Student: The binder, an antibody Fv, covers a patch of loops and strands beside a short helix on the PRC-barrel domain-containing protein from Candidatus Yanofskybacteria.

Target: MRLSLSQKWVDKLVNLPETGMGYQIVDVYLESGAIVRKILVINCEELVIHPPWTFFENDIQDICLSPQNKQA

Starting binder: VH: EVQLQQSGPDLVKPGASVKISCKTSGYKETDYAMHWVKQSHGKSLEWIGGIFTLNGRQSYNQKFKDKATMTVDKSSSTGYMELRSLTSEDSAVYYCTRLGLDDDGDYVDRYWGQGTLVTVSS VL: DIQMTQTTSSLSASLGDRVTITCSASQGIDNDYNWYQQKPDGTVKLLIYYWGWHTSGVPSRFSGSGSGTDYSLTISNLEPEDIATYYCQQSQYGSRTFGGGTKLEIK

Tutor: Every structure and outcome here is computed from a model of the interface, not measured. Numbering runs sequentially along each chain. Binder residues carry VH or VL, and the rest are the target's. Each variant is compared with the template, the best design so far.

Student: VL Q92 hydrogen-bonds to Q68, while VL G94 has no steady partner. Does VL Q92Y/G94Q leave binding unchanged?

Tutor: No, predicted binding falls sharply, and the template stays. The complex cannot be modelled reliably, so contacts offer no explanation.

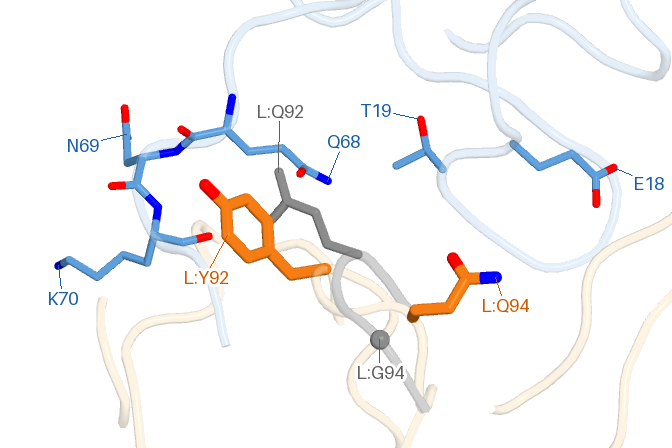
VL Q92Y/G94Q overlaid on the template's pose near E18, T19 and Q68, with old side chains gray, new ones orange and target residues blue. These views use one predicted model apiece and draw its polar contacts as dashes; some don't hold up in repeat predictions, and the text doesn't count them.

Student: VH L101 rests against R2, I42 and E46, and VL N34 grazes Y23. Would VH L101V/VL N34R make a stronger or weaker binder?

Tutor: Much weaker, by prediction, again without a trustworthy pose. Valine may fall short of its partners, or arginine may crowd the interface.

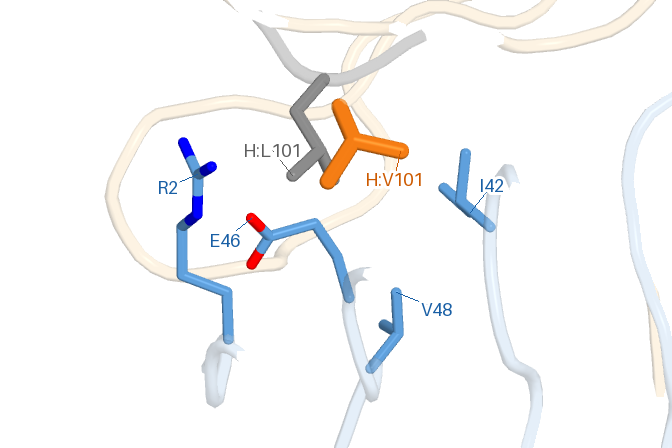
VH L101V overlaid on the template's pose near R2, I42 and E46.

Student: VH Y32 lies against I42 and N43, and VH F52 against N43 and C44. Tighter or looser after VH Y32G/F52R?

Tutor: Far tighter in the model, so this becomes the template. VH R52 packs against V14 and hydrogen-bonds to the backbone of V14 and L16. VH G32 only brushes N43, which gains a bond from VH Y27. Arginine plausibly suits the exposed carbonyls at the helix end, though either edit could drive the gain.

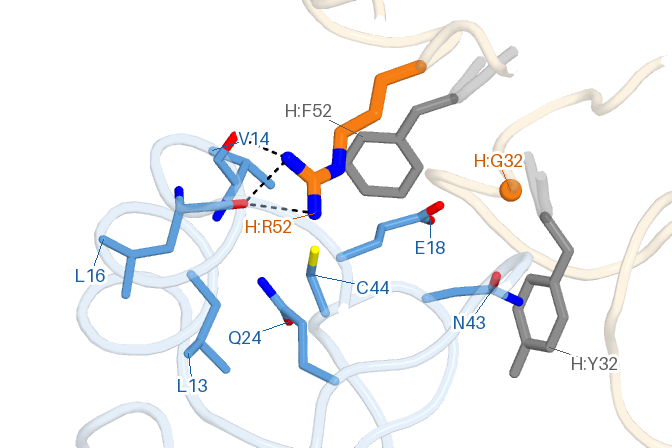
VH Y32G/F52R near V14, L16 and N43.

Student: VH Y107 skims R2, and VL D30 forms a salt bridge with K38. Would VH Y107F/VL D30N tighten or loosen the grip?

Tutor: Loosen it, the prediction says, so we keep the template. VH F107 still skims R2, and neutral VL N30 hardly reaches K38. Contacts with N43, V14 and R2 also shift, leaving no single clear cause.

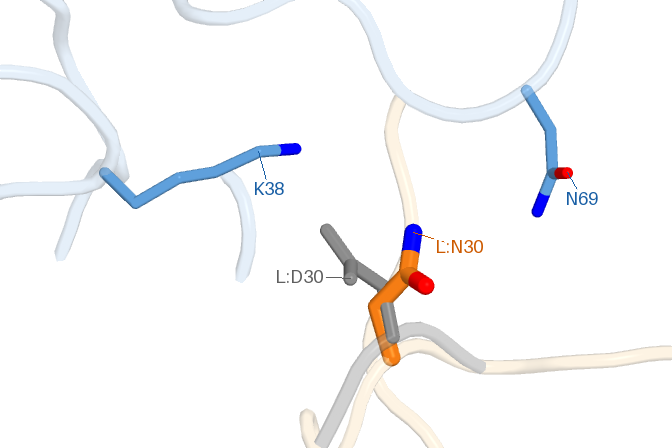
VL D30N near K38 and N69.

Student: VH H35 bonds to E18 and touches M21. VH L99 nestles against G22, Y23 and I42. Say we engineered VH H35F/L99I. Gain, loss, or no real change?

Tutor: A large predicted loss. VH F35 contacts E18, M21 and G22 but cannot hydrogen-bond, and VH I99 loses Y23 and I42. This site probably needs a polar partner for E18, leucine's shape, or both.

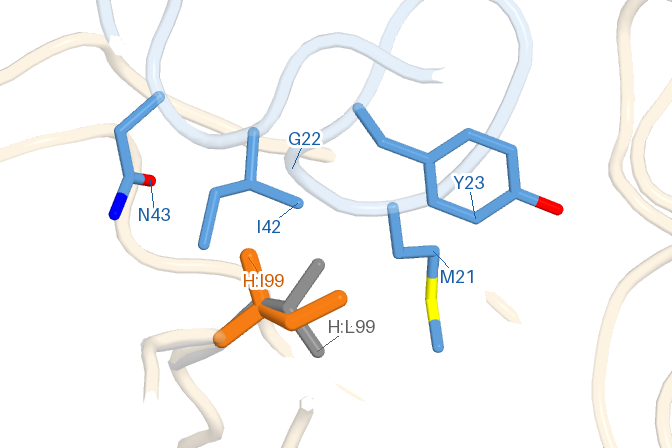
VH L99I near G22, Y23 and I42.

Student: VH D31 sits loosely by E45, and VL W53 packs and hydrogen-bonds with H50. Does VH D31S/VL W53Y leave binding unchanged?

Tutor: No, predicted binding goes up, and both edits join the template. VH S31 bonds to E45 through backbone and side chain, while VL Y53 keeps only the packing on H50. Replacing an acid beside an acid with a hydroxyl likely helps, though the edits are not separated.

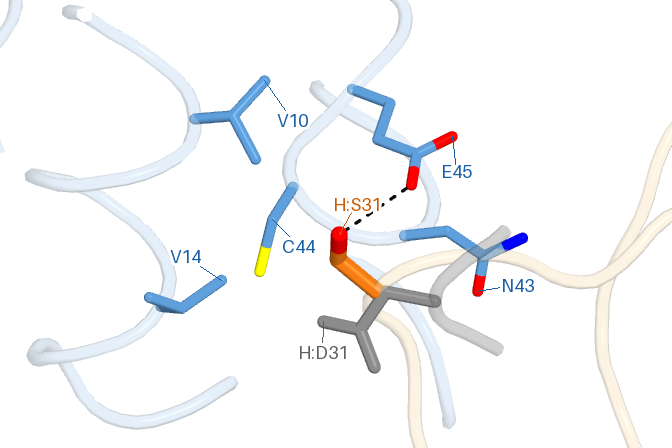
VH D31S near N43, C44 and E45.

Student: VL G28 has no regular contact, and VL S91 hydrogen-bonds to Y23. Is VL G28L/S91Y stronger or weaker?

Tutor: Weaker in the model, so it is set aside. VL L28 grazes N69. VL Y91 presses against T19, G20 and Y23, and VL D32 loses its hold on Y23. The ring may be too bulky here.

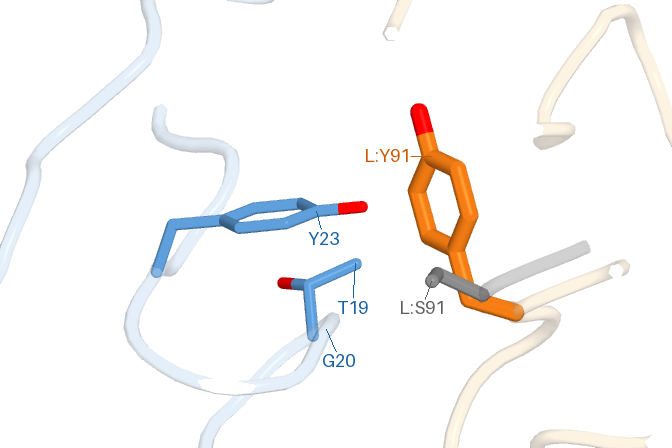
VL S91Y near T19, G20 and Y23.

Student: VL I29 has no steady partner, and VL D30 pairs with K38. Tighter or looser after VL I29R/D30E?

Tutor: Neither, really, by prediction, and the template stands. VL R29 brushes Q68, and VL E30 lets go of K38. That salt bridge seems dispensable, at least in this combination.

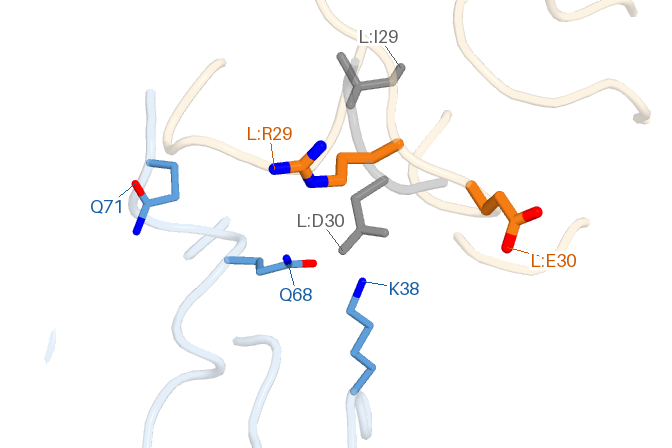
VL I29R/D30E near K38, Q68 and Q71.

Student: VH L99 touches G22, Y23 and I42, and VL D32 bonds to Y23. Would VH L99W/VL D32S tighten or loosen the grip?

Tutor: The expected grip loosens greatly. VH W99 contacts G22, I42 and N43 but not Y23, and VL S32 loses the target. VH L101 and VH V108 also leave I42, suggesting that tryptophan disrupts a close-fitting hydrophobic cluster.

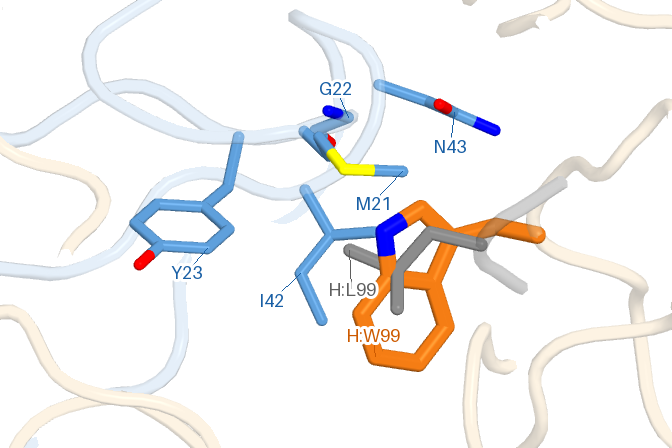
VH L99W near G22, Y23, I42 and N43.

Student: VH G100 skims I42 and N43, and VL I29 holds nothing steadily. Gain, loss, or no real change with VH G100V/VL I29Y?

Tutor: No real predicted change, so neither is kept. VH V100 grazes N43, and VL Y29 brushes N69, K70 and Q71. Such glancing contacts probably add little.

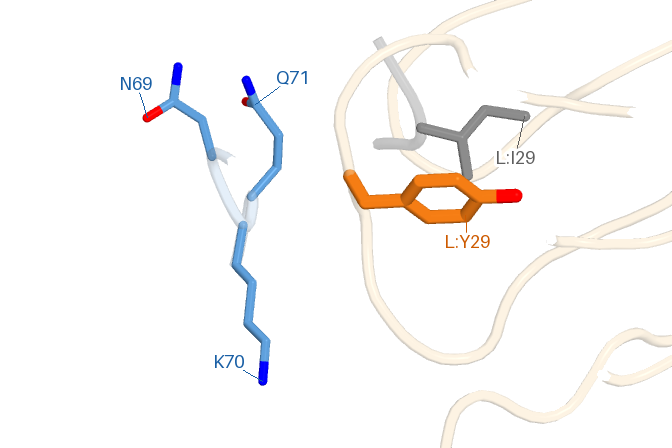
VL I29Y near N69, K70 and Q71.

Student: VH G105 bonds to R2 through its backbone, and VL R96 bonds to E18's backbone. Does VH G105D/VL R96T leave binding unchanged?

Tutor: Yes, about unchanged in the model, and the template remains. Both bonds vanish, and VL T96 just reaches M21. VH D106 gains a salt bridge with R2, which may compensate.

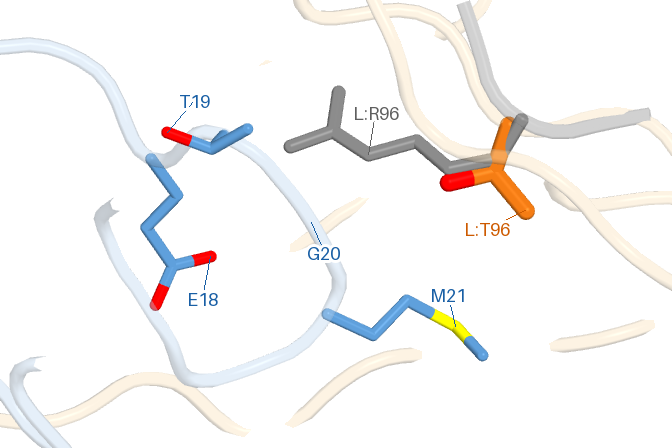
VL R96T near E18, G20 and M21.

Student: VL Y53 leans on H50, and VL S91 bonds to Y23. Is VL Y53F/S91G stronger or weaker?

Tutor: Neither; the prediction is comparable, so we stay put. VL F53 still meets H50, VL G91 makes a backbone bond with G20, and VL N34 takes over bonding to Y23. Both hydroxyls appear replaceable.

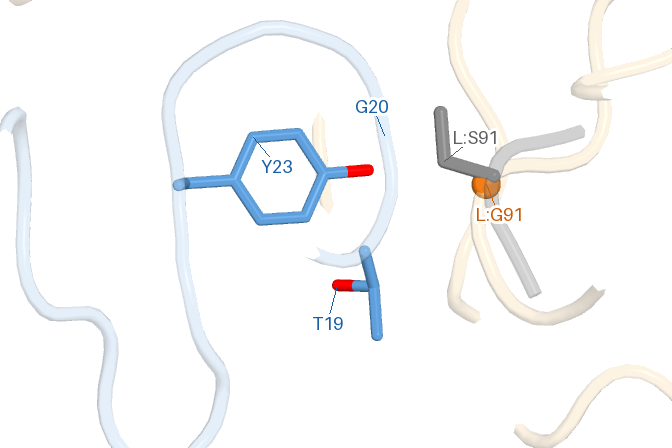
VL S91G near T19, G20 and Y23.

Student: VH S31 bonds to E45, and VH D106 lightly touches R2. Tighter or looser after VH S31D/D106Y?

Tutor: Much looser, as modelled. VH D31 loses E45 and only skims N43, and VH Y106 finds no lasting partner. This fits repulsion between the acids, though VH D106Y may contribute.

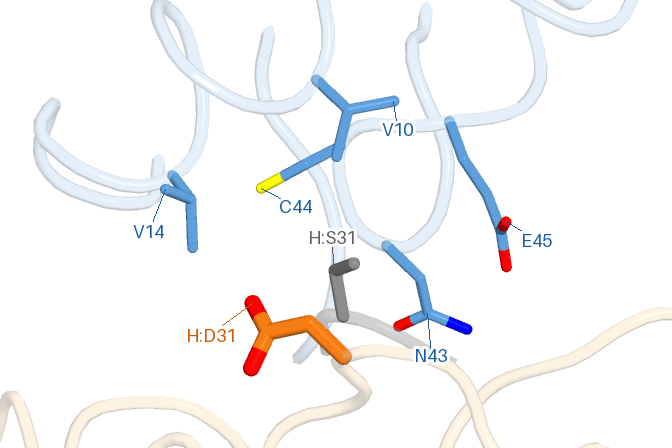
VH S31D near N43, C44 and E45.

Student: VL Y49 rests on L40, and VL Q92 bonds to Q68. Would VL Y49F/Q92F tighten or loosen the grip?

Tutor: Likely neither, by prediction, so the template holds. VL F49 touches Y23 and L40, and VL F92 packs against Q68. Since a ring is tolerated here, VL G94Q may have been the earlier problem, although that variant had a different ring and template.

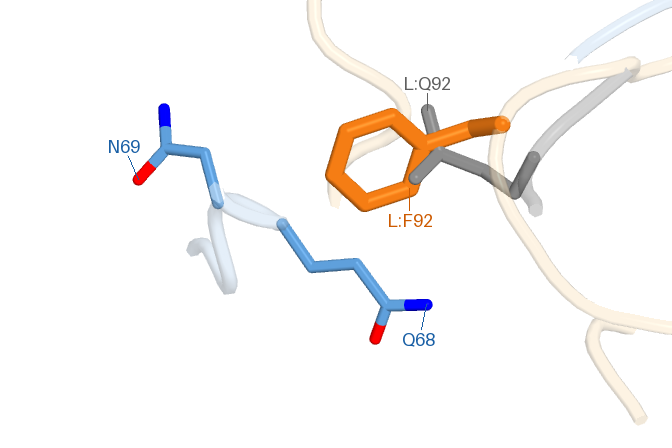
VL Q92F near Q68 and N69.

Student: VH G32 grazes N43. VL Y50 covers I25, K38 and L40 and bonds to K38's backbone. Gain, loss, or no real change with VH G32R/VL Y50D?

Tutor: A large predicted loss, with no dependable model of the complex. Aspartate would probably cover that greasy patch poorly, and arginine might not fit near N43.

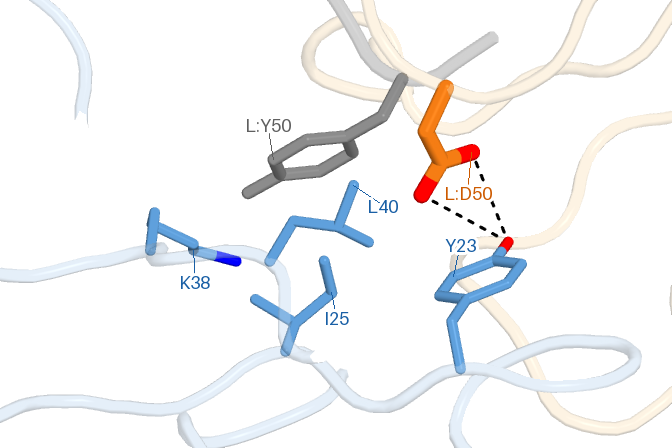
VL Y50D near Y23, I25, K38 and L40.

Student: Which design comes out best?

Tutor: The one carrying VH D31S/Y32G/F52R and VL W53Y. It is predicted to bind far better than the start, with moderate confidence in its interface.

Final binder: VH: EVQLQQSGPDLVKPGASVKISCKTSGYKETSGAMHWVKQSHGKSLEWIGGIRTLNGRQSYNQKFKDKATMTVDKSSSTGYMELRSLTSEDSAVYYCTRLGLDDDGDYVDRYWGQGTLVTVSS VL: DIQMTQTTSSLSASLGDRVTITCSASQGIDNDYNWYQQKPDGTVKLLIYYWGYHTSGVPSRFSGSGSGTDYSLTISNLEPEDIATYYCQQSQYGSRTFGGGTKLEIK

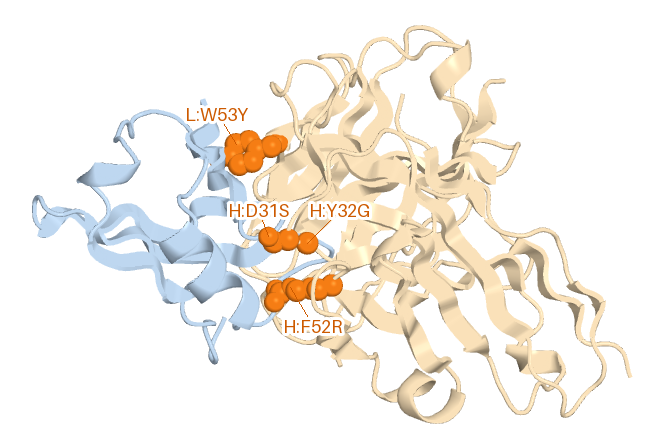
The final complex, with the target pale blue, the binder pale orange and side chains changed from the start as orange spheres.

Student: So what does this target want?

Tutor: With the caution that every edit came paired, the predictions favor a small hydroxyl at VH 31 for E45, and glycine at VH 32 together with arginine at VH 52 for the V14 and L16 backbone. They favor keeping VH H35 against E18 and M21, leucines at VH 99 and 101 around I42, VL D32 beside Y23, and aromatic rings at VL 50 and 53 for the I25/L40 patch and H50. VL 29 and 92 seem more forgiving. They disfavor an acid facing E45, reshaping VH L99, bulk at VL 91, and charge at VH 32 or VL 50.